The target is a streptococcal ABC transporter, or possibly one domain of it. Its binding site is a helical surface on which acidic residues flank a largely hydrophobic patch.

Target sequence: MIEDVIDAINGLIYLIEKFKINGLQVQVDYLKHLEQELRENSVPDLTTRQKMTIYNQLFPPRGGLSDINYWTNDFESRKQINEQLNTLKTVISDYLLLD

Starting nanobody (VHH) sequence: QVQLVETGGGLVQPGGSLRLSCTASGFTFSIAFMRWVRQAPGKGLEWLSGILNIGGYTTYADSVKGRFTISRDNAKNTLYLQMNSLQPDDTAVYFCAAIVRIRDPRRGREGYKTYWGQGTQVTVSS

Co-folded model of the target and the binder:
Amino acid sequence: MIEDVIDAINGLIYLIEKFKINGLQVQVDYLKHLEQELRENSVPDLTTRQKMTIYNQLFPPRGGLSDINYWTNDFESRKQINEQLNTLKTVISDYLLLD
Amino acid sequence: QVQLVETGGGLVQPGGSLRLSCTASGFTFSIAFMRWVRQAPGKGLEWLSGILNIGGYTTYADSVKGRFTISRDNAKNTLYLQMNSLQPDDTAVYFCAAIVRIRDPRRGREGYKTYWGQGTQVTVSS
């Protein structure tokens, strides 16, 4: 459901900002844009072209959300935070790739 | 296999409180992105609240912020929703949902699946 995607966007932005994950400001801006589009465009959904344009900005071949990773000394915290980052980005990418 | 079972719904008067529980099995609860969603009669699904697997971060829809509190106990595989100051507009079926990463062999990449409980009815009426 589209609210799952919106919630994943907000959760991902929160984690990026909370844990000060650097180098992602362009992606955060695109995430905020995507959230706005999803809230305003309940019908019709985004086109395939619109989705792919956003996808390429969020998930470039190197960098962006593709390489998102949080490092910390505490193994359990590192594992839990990175699993959450990976889950949230997967919800977003799955939506954009026309599931 | 995967099960989510909501309990704690019922009939309550306006201004009252209820606590919902959602007990999970068949997946690793401690890594799941958990949420509460409701569906009022004749309406679509309304997202209410989400909680990350790290427990300390929660989000709420504006319609319930300050009245509802989401929490989880990873040791008991249980998600909670404390609902206070209930009003007739809160009448709905309440669902817990789990977003879990899965391997998607068709795409050669990871995907996700959302698992849903069967829901529990909450009725707020004088």

All structures and binding effects here are model predictions, and experiments might show otherwise. Numbering is sequential along each chain and follows no antibody scheme.

At the start, binder R35 forms salt bridges with target D4 and D7, while binder F33 and W47 also meet D7. CDR2 lies against target Y14, L15 and Q84, and CDR3 spans target residues from E83 to D94. Every swap is made in the binder, on the best design so far, called the baseline.

## Design 1: L52I

L52I alters a CDR2 leucine that rests against target L15 and Q84. Against the baseline, it likely ties on binding and is not kept. Isoleucine retains target L15 and trades Q84 for L88, suggesting that either aliphatic shape suits this patch.

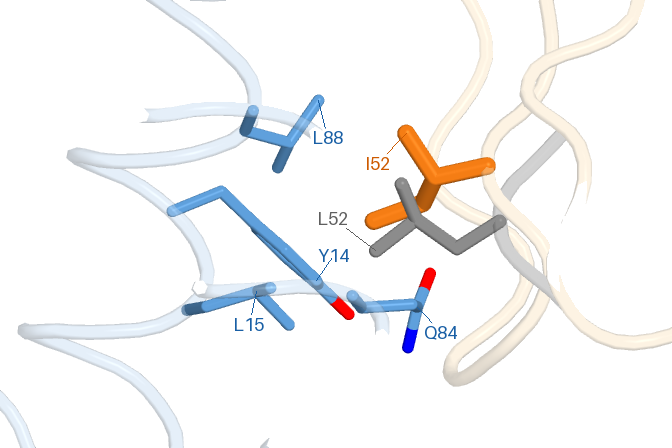
L52I beside target Y14, L15, Q84 and L88, with the old side chain gray, the new one orange and target residues blue. In every panel, a dashed line is a polar contact in that particular model; some don't hold up in repeat predictions, and the text doesn't count them.

## Design 2: N53H

In CDR2, N53 hydrogen-bonds through its backbone to target Q84. The N53H variant is predicted to bind about as tightly as the baseline, which stays unchanged. Histidine keeps that bond and adds others to target Q84 and the Q80 backbone, so the contacts do not explain the tie.

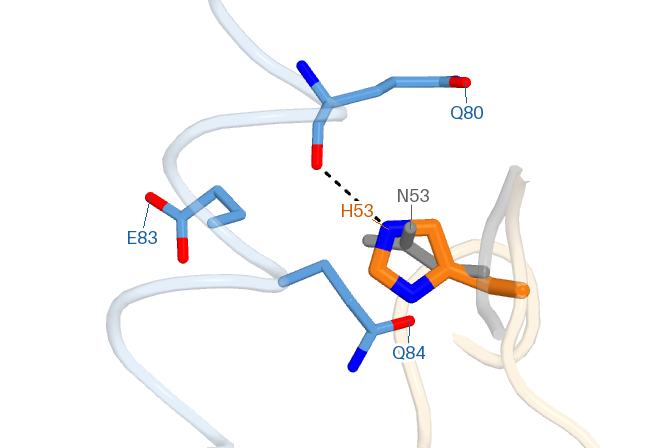
N53H with target Q80, E83 and Q84.

## Design 3: L52S

L52S puts a small polar residue where leucine meets target L15 and Q84. Predicted affinity declines from the baseline, and leucine stays. The variant cannot be placed reliably on the target, but serine probably covers too little of the hydrophobic patch.

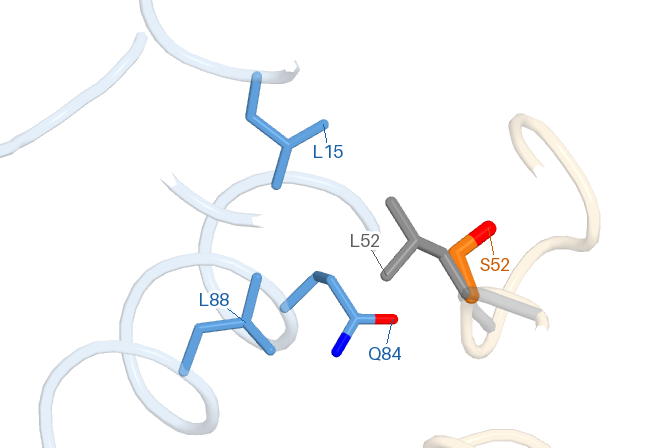
L52S overlaid on the baseline pose, near target L15, Q84 and L88.

## Design 4: A32V, R109A, T114N

A32V changes a CDR1 residue with no consistent target contact. In CDR3, R109A removes a side chain that grazes target D94 and L97, and T114N replaces one that grazes target D4. This variant's computed affinity is increased, and it becomes the baseline.

V32 now sits against target Q84, T87 and L88, while A109 has no regular partner and N114 still only brushes target D4. The added valine surface may outweigh losses elsewhere, including the bond from binder N53 to target Q84, although no swap is isolated.

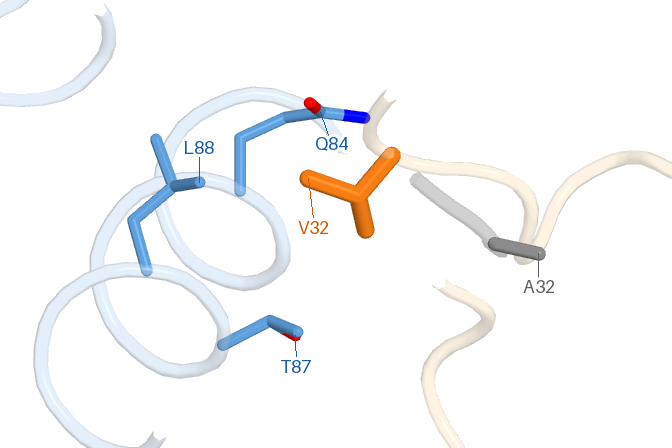
A32V with target Q84, T87 and L88.

## Design 5: L52F, N53Y, G111P

L52F enlarges a residue now touching target Y14, L15 and L88. N53Y and G111P alter residues that skim target Q84 and T87, respectively. With all three swapped in, the nanobody is predicted to end up a far weaker binder, and none is kept. Its pose is uncertain. Adjacent aromatic rings could crowd CDR2, or proline could distort CDR3.

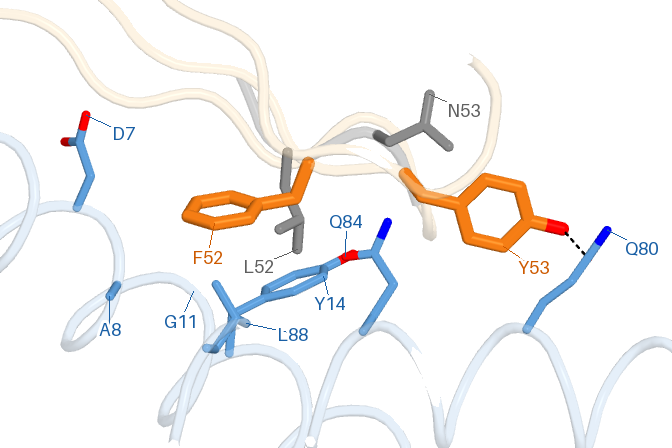
L52F and N53Y among target G11, Y14, Q80, Q84 and L88.

## Design 6: L52F

Here L52F alone replaces the leucine contacting target Y14, L15 and L88. As a result, modelled affinity decreases, and the baseline stands. The ring reaches target G11 and keeps L88 but loses Y14 and L15, suggesting a poorer fit in this setting. The larger drop in design 5 therefore probably involves N53Y, G111P or both.

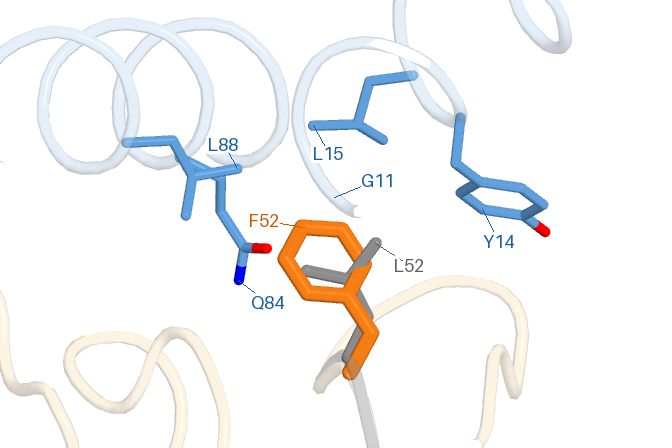
L52F with target G11, Y14, L15, Q84 and L88.

## Design 7: F29S, L52F, I54L, N114S

L52F, at target Y14, L15 and L88, is combined with F29S, I54L and N114S. Beforehand, F29 has no stable contact, I54 lies against target Q80, I81 and Q84, and N114 brushes target D4. Against the baseline, the combination likely wins on binding, and all four swaps carry forward.

F52 now engages target G11, Y14, L15, Q84 and L88, while L54 keeps only target Q80 and S29 stays off the interface. S114 hydrogen-bonds to target D4, and binder R35 gains a salt bridge to target D7 relative to design 4. Phenylalanine's fit apparently depends on the accompanying swaps, and none can be credited alone.

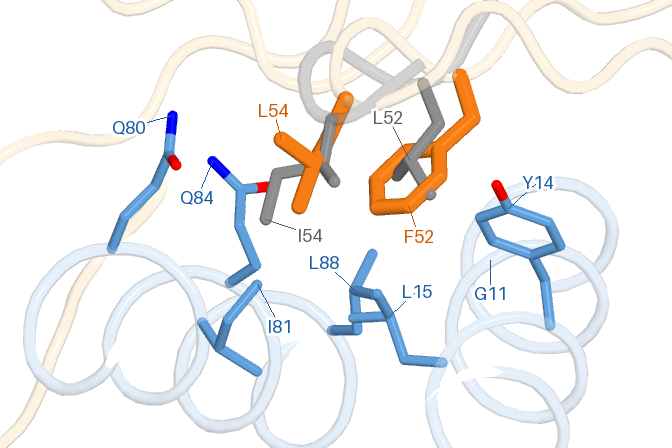
L52F and I54L with target G11, Y14, L15, Q80, Q84 and L88.

## Design 8: F33N, Y57V, I99Y, S114R

F33N removes a ring from target D7 and L88, and Y57V removes one from target N10 and Y14. I99Y and S114R enlarge residues that contact target D4. This variant is expected to bind far less tightly than the baseline and is set aside. No dependable pose emerges, but lost aromatic packing and crowding near target D4 are both plausible causes.

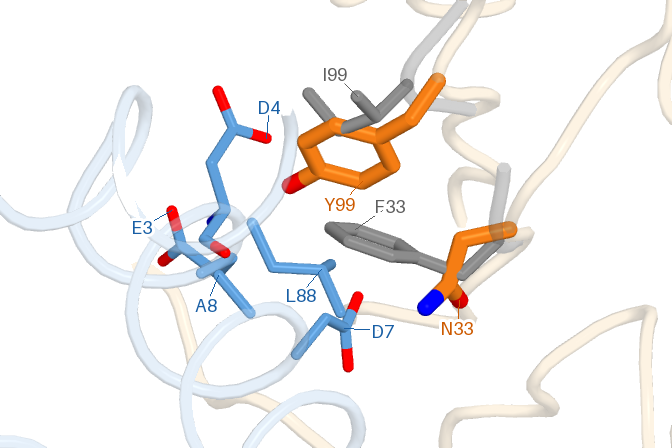
F33N and I99Y overlaid on the baseline pose, near target D4, D7, A8 and L88.

## Design 9: V32I, T59S, Y112K

V32I extends a residue now only lightly touching target Q84, T87 and L88. T59S trims a hydrogen-bond partner of target N10, and Y112K replaces the ring lying on target T90, V91 and D94. Computed affinity shows a steep decline from the baseline, which is retained. The binding geometry is unresolved, though losing the CDR3 ring is a possible cause.

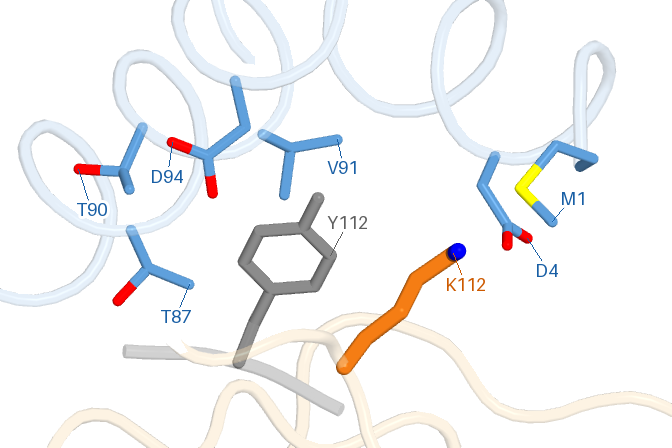
Y112K with target T87, T90, V91 and D94.

## Design 10: Y57R, E110I, Y112W

Y57R puts a charge at target N10 and Y14, E110I removes a like charge near target E83, and Y112W enlarges the ring on target T90, V91 and D94. The variant's predicted affinity is greatly decreased, and it is dropped. Its contacts cannot be assigned, but any relief of repulsion seems to be outweighed, perhaps by changing the tyrosines.

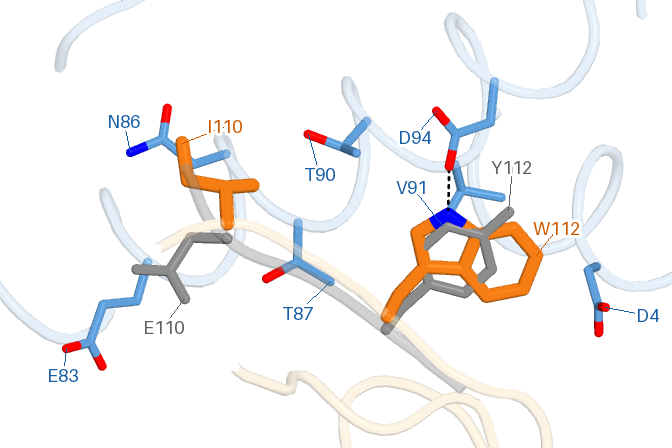
Y112W and E110I with target E83, T87, T90, V91 and D94.

## Design 11: R35K, R103G, E110S, S114G

R35K alters the residue salt-bridged to target D4 and D7, and S114G removes the hydroxyl bonded to target D4. E110S removes the charge near target E83, while R103G changes a residue without a lasting contact. These swaps leave a much weaker predicted binder with no well-defined pose, and are discarded. Lysine keeps the charge but lacks arginine's broad guanidinium group, which may matter for spanning both aspartates; the other swaps could also contribute.

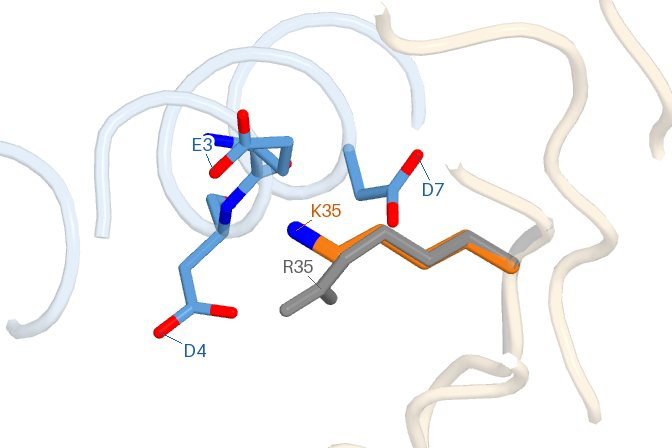
R35K overlaid on the baseline pose, near target E3, D4 and D7.

## Design 12: S114Y

S114Y replaces the serine hydrogen-bonded to target D4. As a result, expected affinity falls sharply, and serine stays. The complex is poorly defined, but tyrosine probably is too bulky here and holds its hydroxyl too far out to make the same bond.

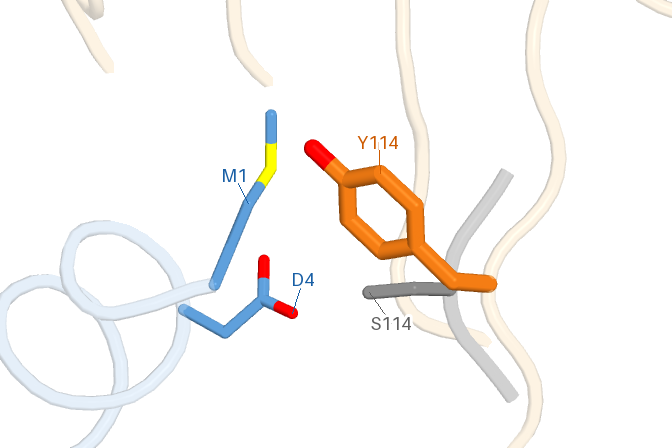
S114Y with target M1 and D4.

## Design 13: Y57L

Y57L exchanges the CDR2 ring on target N10 and Y14 for a branched aliphatic group. Against the baseline, it likely loses heavily on binding and is not adopted. Although no reliable pose is obtained, the result suggests that this surface favors a flat aromatic partner, which designs 8 and 10 also lack.

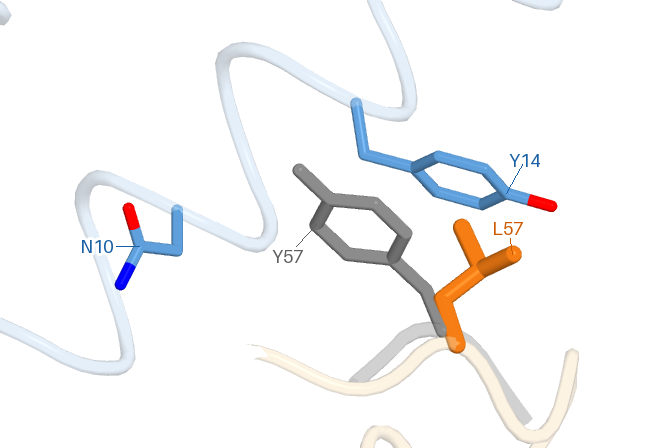
Y57L overlaid on the baseline pose, near target N10 and Y14.

## Design 14: F33L

In CDR1, F33 lies against target D7 and L88. The F33L variant is modelled to bind far less tightly than the baseline, so phenylalanine remains. The new contacts are uncertain, but leucine may be too short to bridge these two parts of the site.

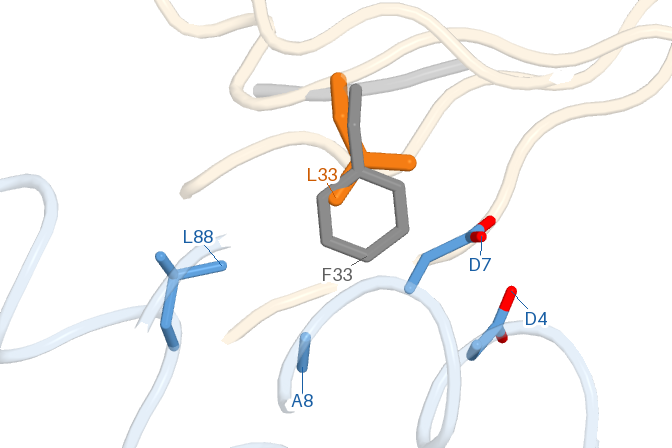
F33L with target D4, D7, A8 and L88.

## Design 15: I99K, R101T, E110N, Y112V

I99K changes a residue touching target D4, and R101T removes a salt bridge to target E83. E110N neutralizes the charge near that same glutamate, and Y112V shrinks the side chain on target T90, V91 and D94. Predicted affinity shows no clear departure from the baseline, and the swaps are not carried forward.

The pose shifts. K99 forms a salt bridge with target D4, T101 hydrogen-bonds to target T87, and N110 bonds to target N86, T87 and the E83 backbone. V112 keeps only target V91, and binder W47 loses its bond to target D7. The new polar network may roughly offset these losses.

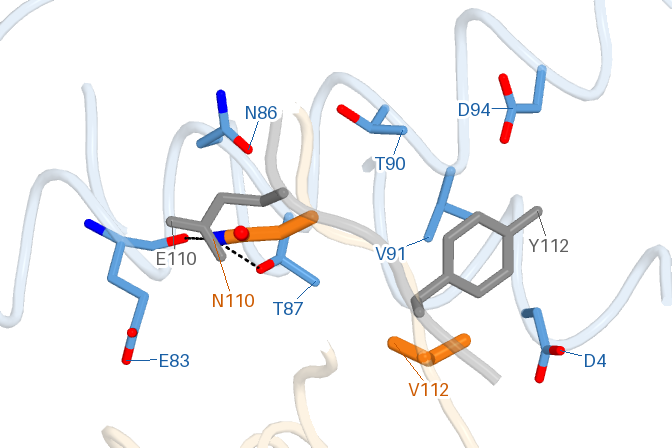
E110N and Y112V with target E83, N86, T87, V91 and D94.

## Design 16: Y112K

Y112K alone replaces the ring covering target T90, V91 and D94. The variant's computed affinity is much decreased relative to the baseline, and tyrosine stays. Its placement is unclear, but a flexible, charged lysine probably covers target V91 poorly, despite the nearby acid. This swap could by itself account for design 9.

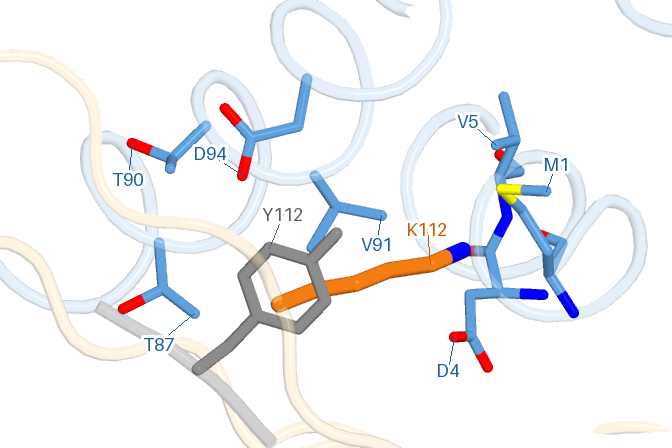
Y112K overlaid on the baseline pose, near target T90, V91 and D94.

## Design 17: S29F, V32A, F52L, S114T

S29F, V32A, F52L and S114T restore starting residues, leaving I54L as the only difference from the start. In the baseline, S29 has no regular contact, V32 grazes target Q84, T87 and L88, F52 covers the patch around target L15, and S114 bonds to target D4. Swapped back, the nanobody is expected to end up a far weaker binder, and the baseline holds. The pose is unresolved, but the drop suggests that I54L alone does not deliver the earlier gains.

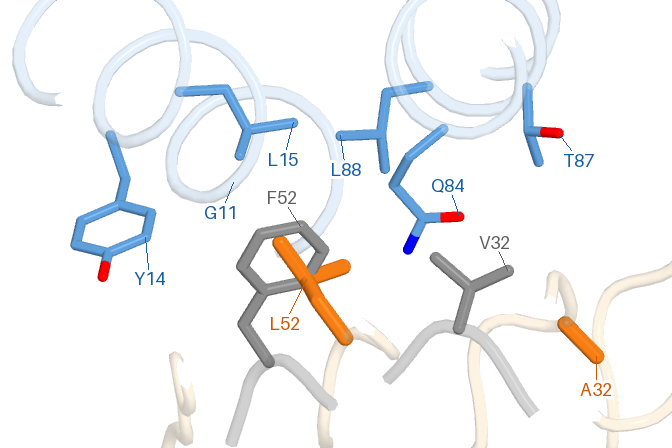
F52L and V32A with target G11, Y14, L15, Q84, T87 and L88.

## Design 18: V32D, R35S, G50E, G55K

R35S removes the salt bridges to target D4 and D7. V32D adds a charge at a light contact with target Q84, T87 and L88, while G50E and G55K replace glycines that skim target D7 and Y14, respectively. As a result, predicted affinity drops steeply, and none is kept. No trustworthy pose is found. Removing a positive charge while adding a negative one beside target D7 plausibly turns attraction into repulsion.

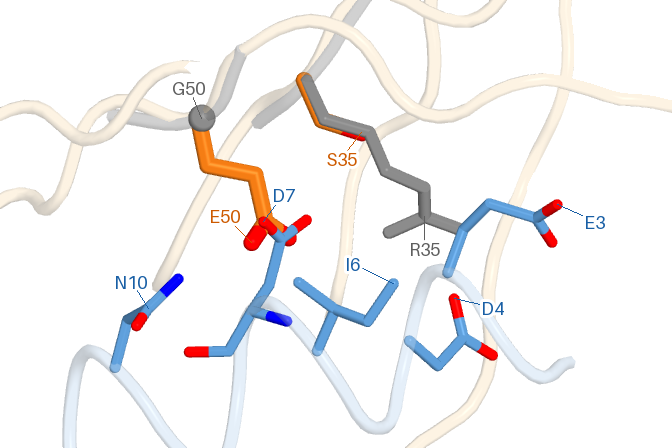
R35S and G50E overlaid on the baseline pose, near target E3, D4, D7 and N10.

## Design 19: I99L

I99L moves the branch point of a CDR3 side chain resting on target D4. Against the baseline, it likely wins on binding by a wide margin and is kept. Leucine still contacts target D4, and binder Y112 gains a hydrogen bond to target D94. The new shape may let CDR3 settle better, though so small a contact change does not fully explain the gain.

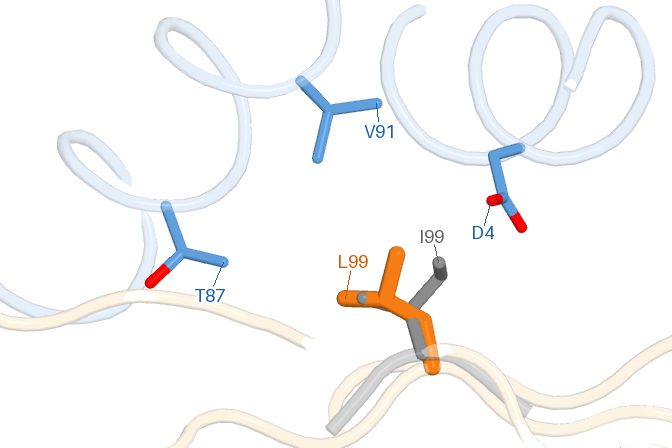
I99L with target D4, T87 and V91.

## Final design and target preferences

Design 19 is the best overall and is predicted to bind far more tightly than the start, with a confidently modelled interface. It carries F29S, A32V, L52F, I54L, I99L, R109A and T114S.

Final sequence: QVQLVETGGGLVQPGGSLRLSCTASGFTSSIVFMRWVRQAPGKGLEWLSGIFNLGGYTTYADSVKGRFTISRDNAKNTLYLQMNSLQPDDTAVYFCAALVRIRDPRRGAEGYKSYWGQGTQVTVSS

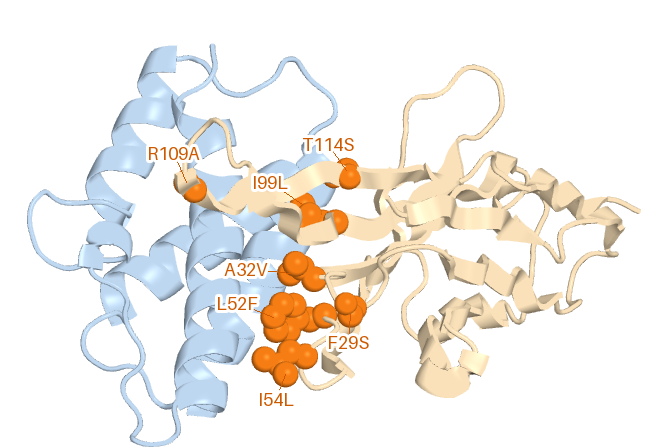
The whole final complex, with the target pale blue, the binder pale orange and side chains that differ from the start as orange spheres.

At the acidic cluster of target E3, D4 and D7, the predictions favor keeping the salt bridges from binder R35 and the hydrogen bond from W47, although neither is tested alone. Beside them, they favor leucine over isoleucine at binder position 99 and a small hydrogen-bonding residue, serine, at 114.

Elsewhere they favor aromatic rings: binder F33 between target D7 and L88, binder Y57 on target Y14, and binder Y112 across target T90, V91 and D94. Valine at 112 ties only within a remodelled CDR3. Binder position 52 suits a hydrophobic residue facing target L15 and L88, with phenylalanine favored only alongside the other swaps of design 7.

In the binder, the predictions argue against serine at 52, leucine at 33 or 57, lysine at 112 and bulk at 114. On the weaker evidence of combined swaps, they also disfavor replacing R35 or adding negative charge opposite the target's acidic cluster.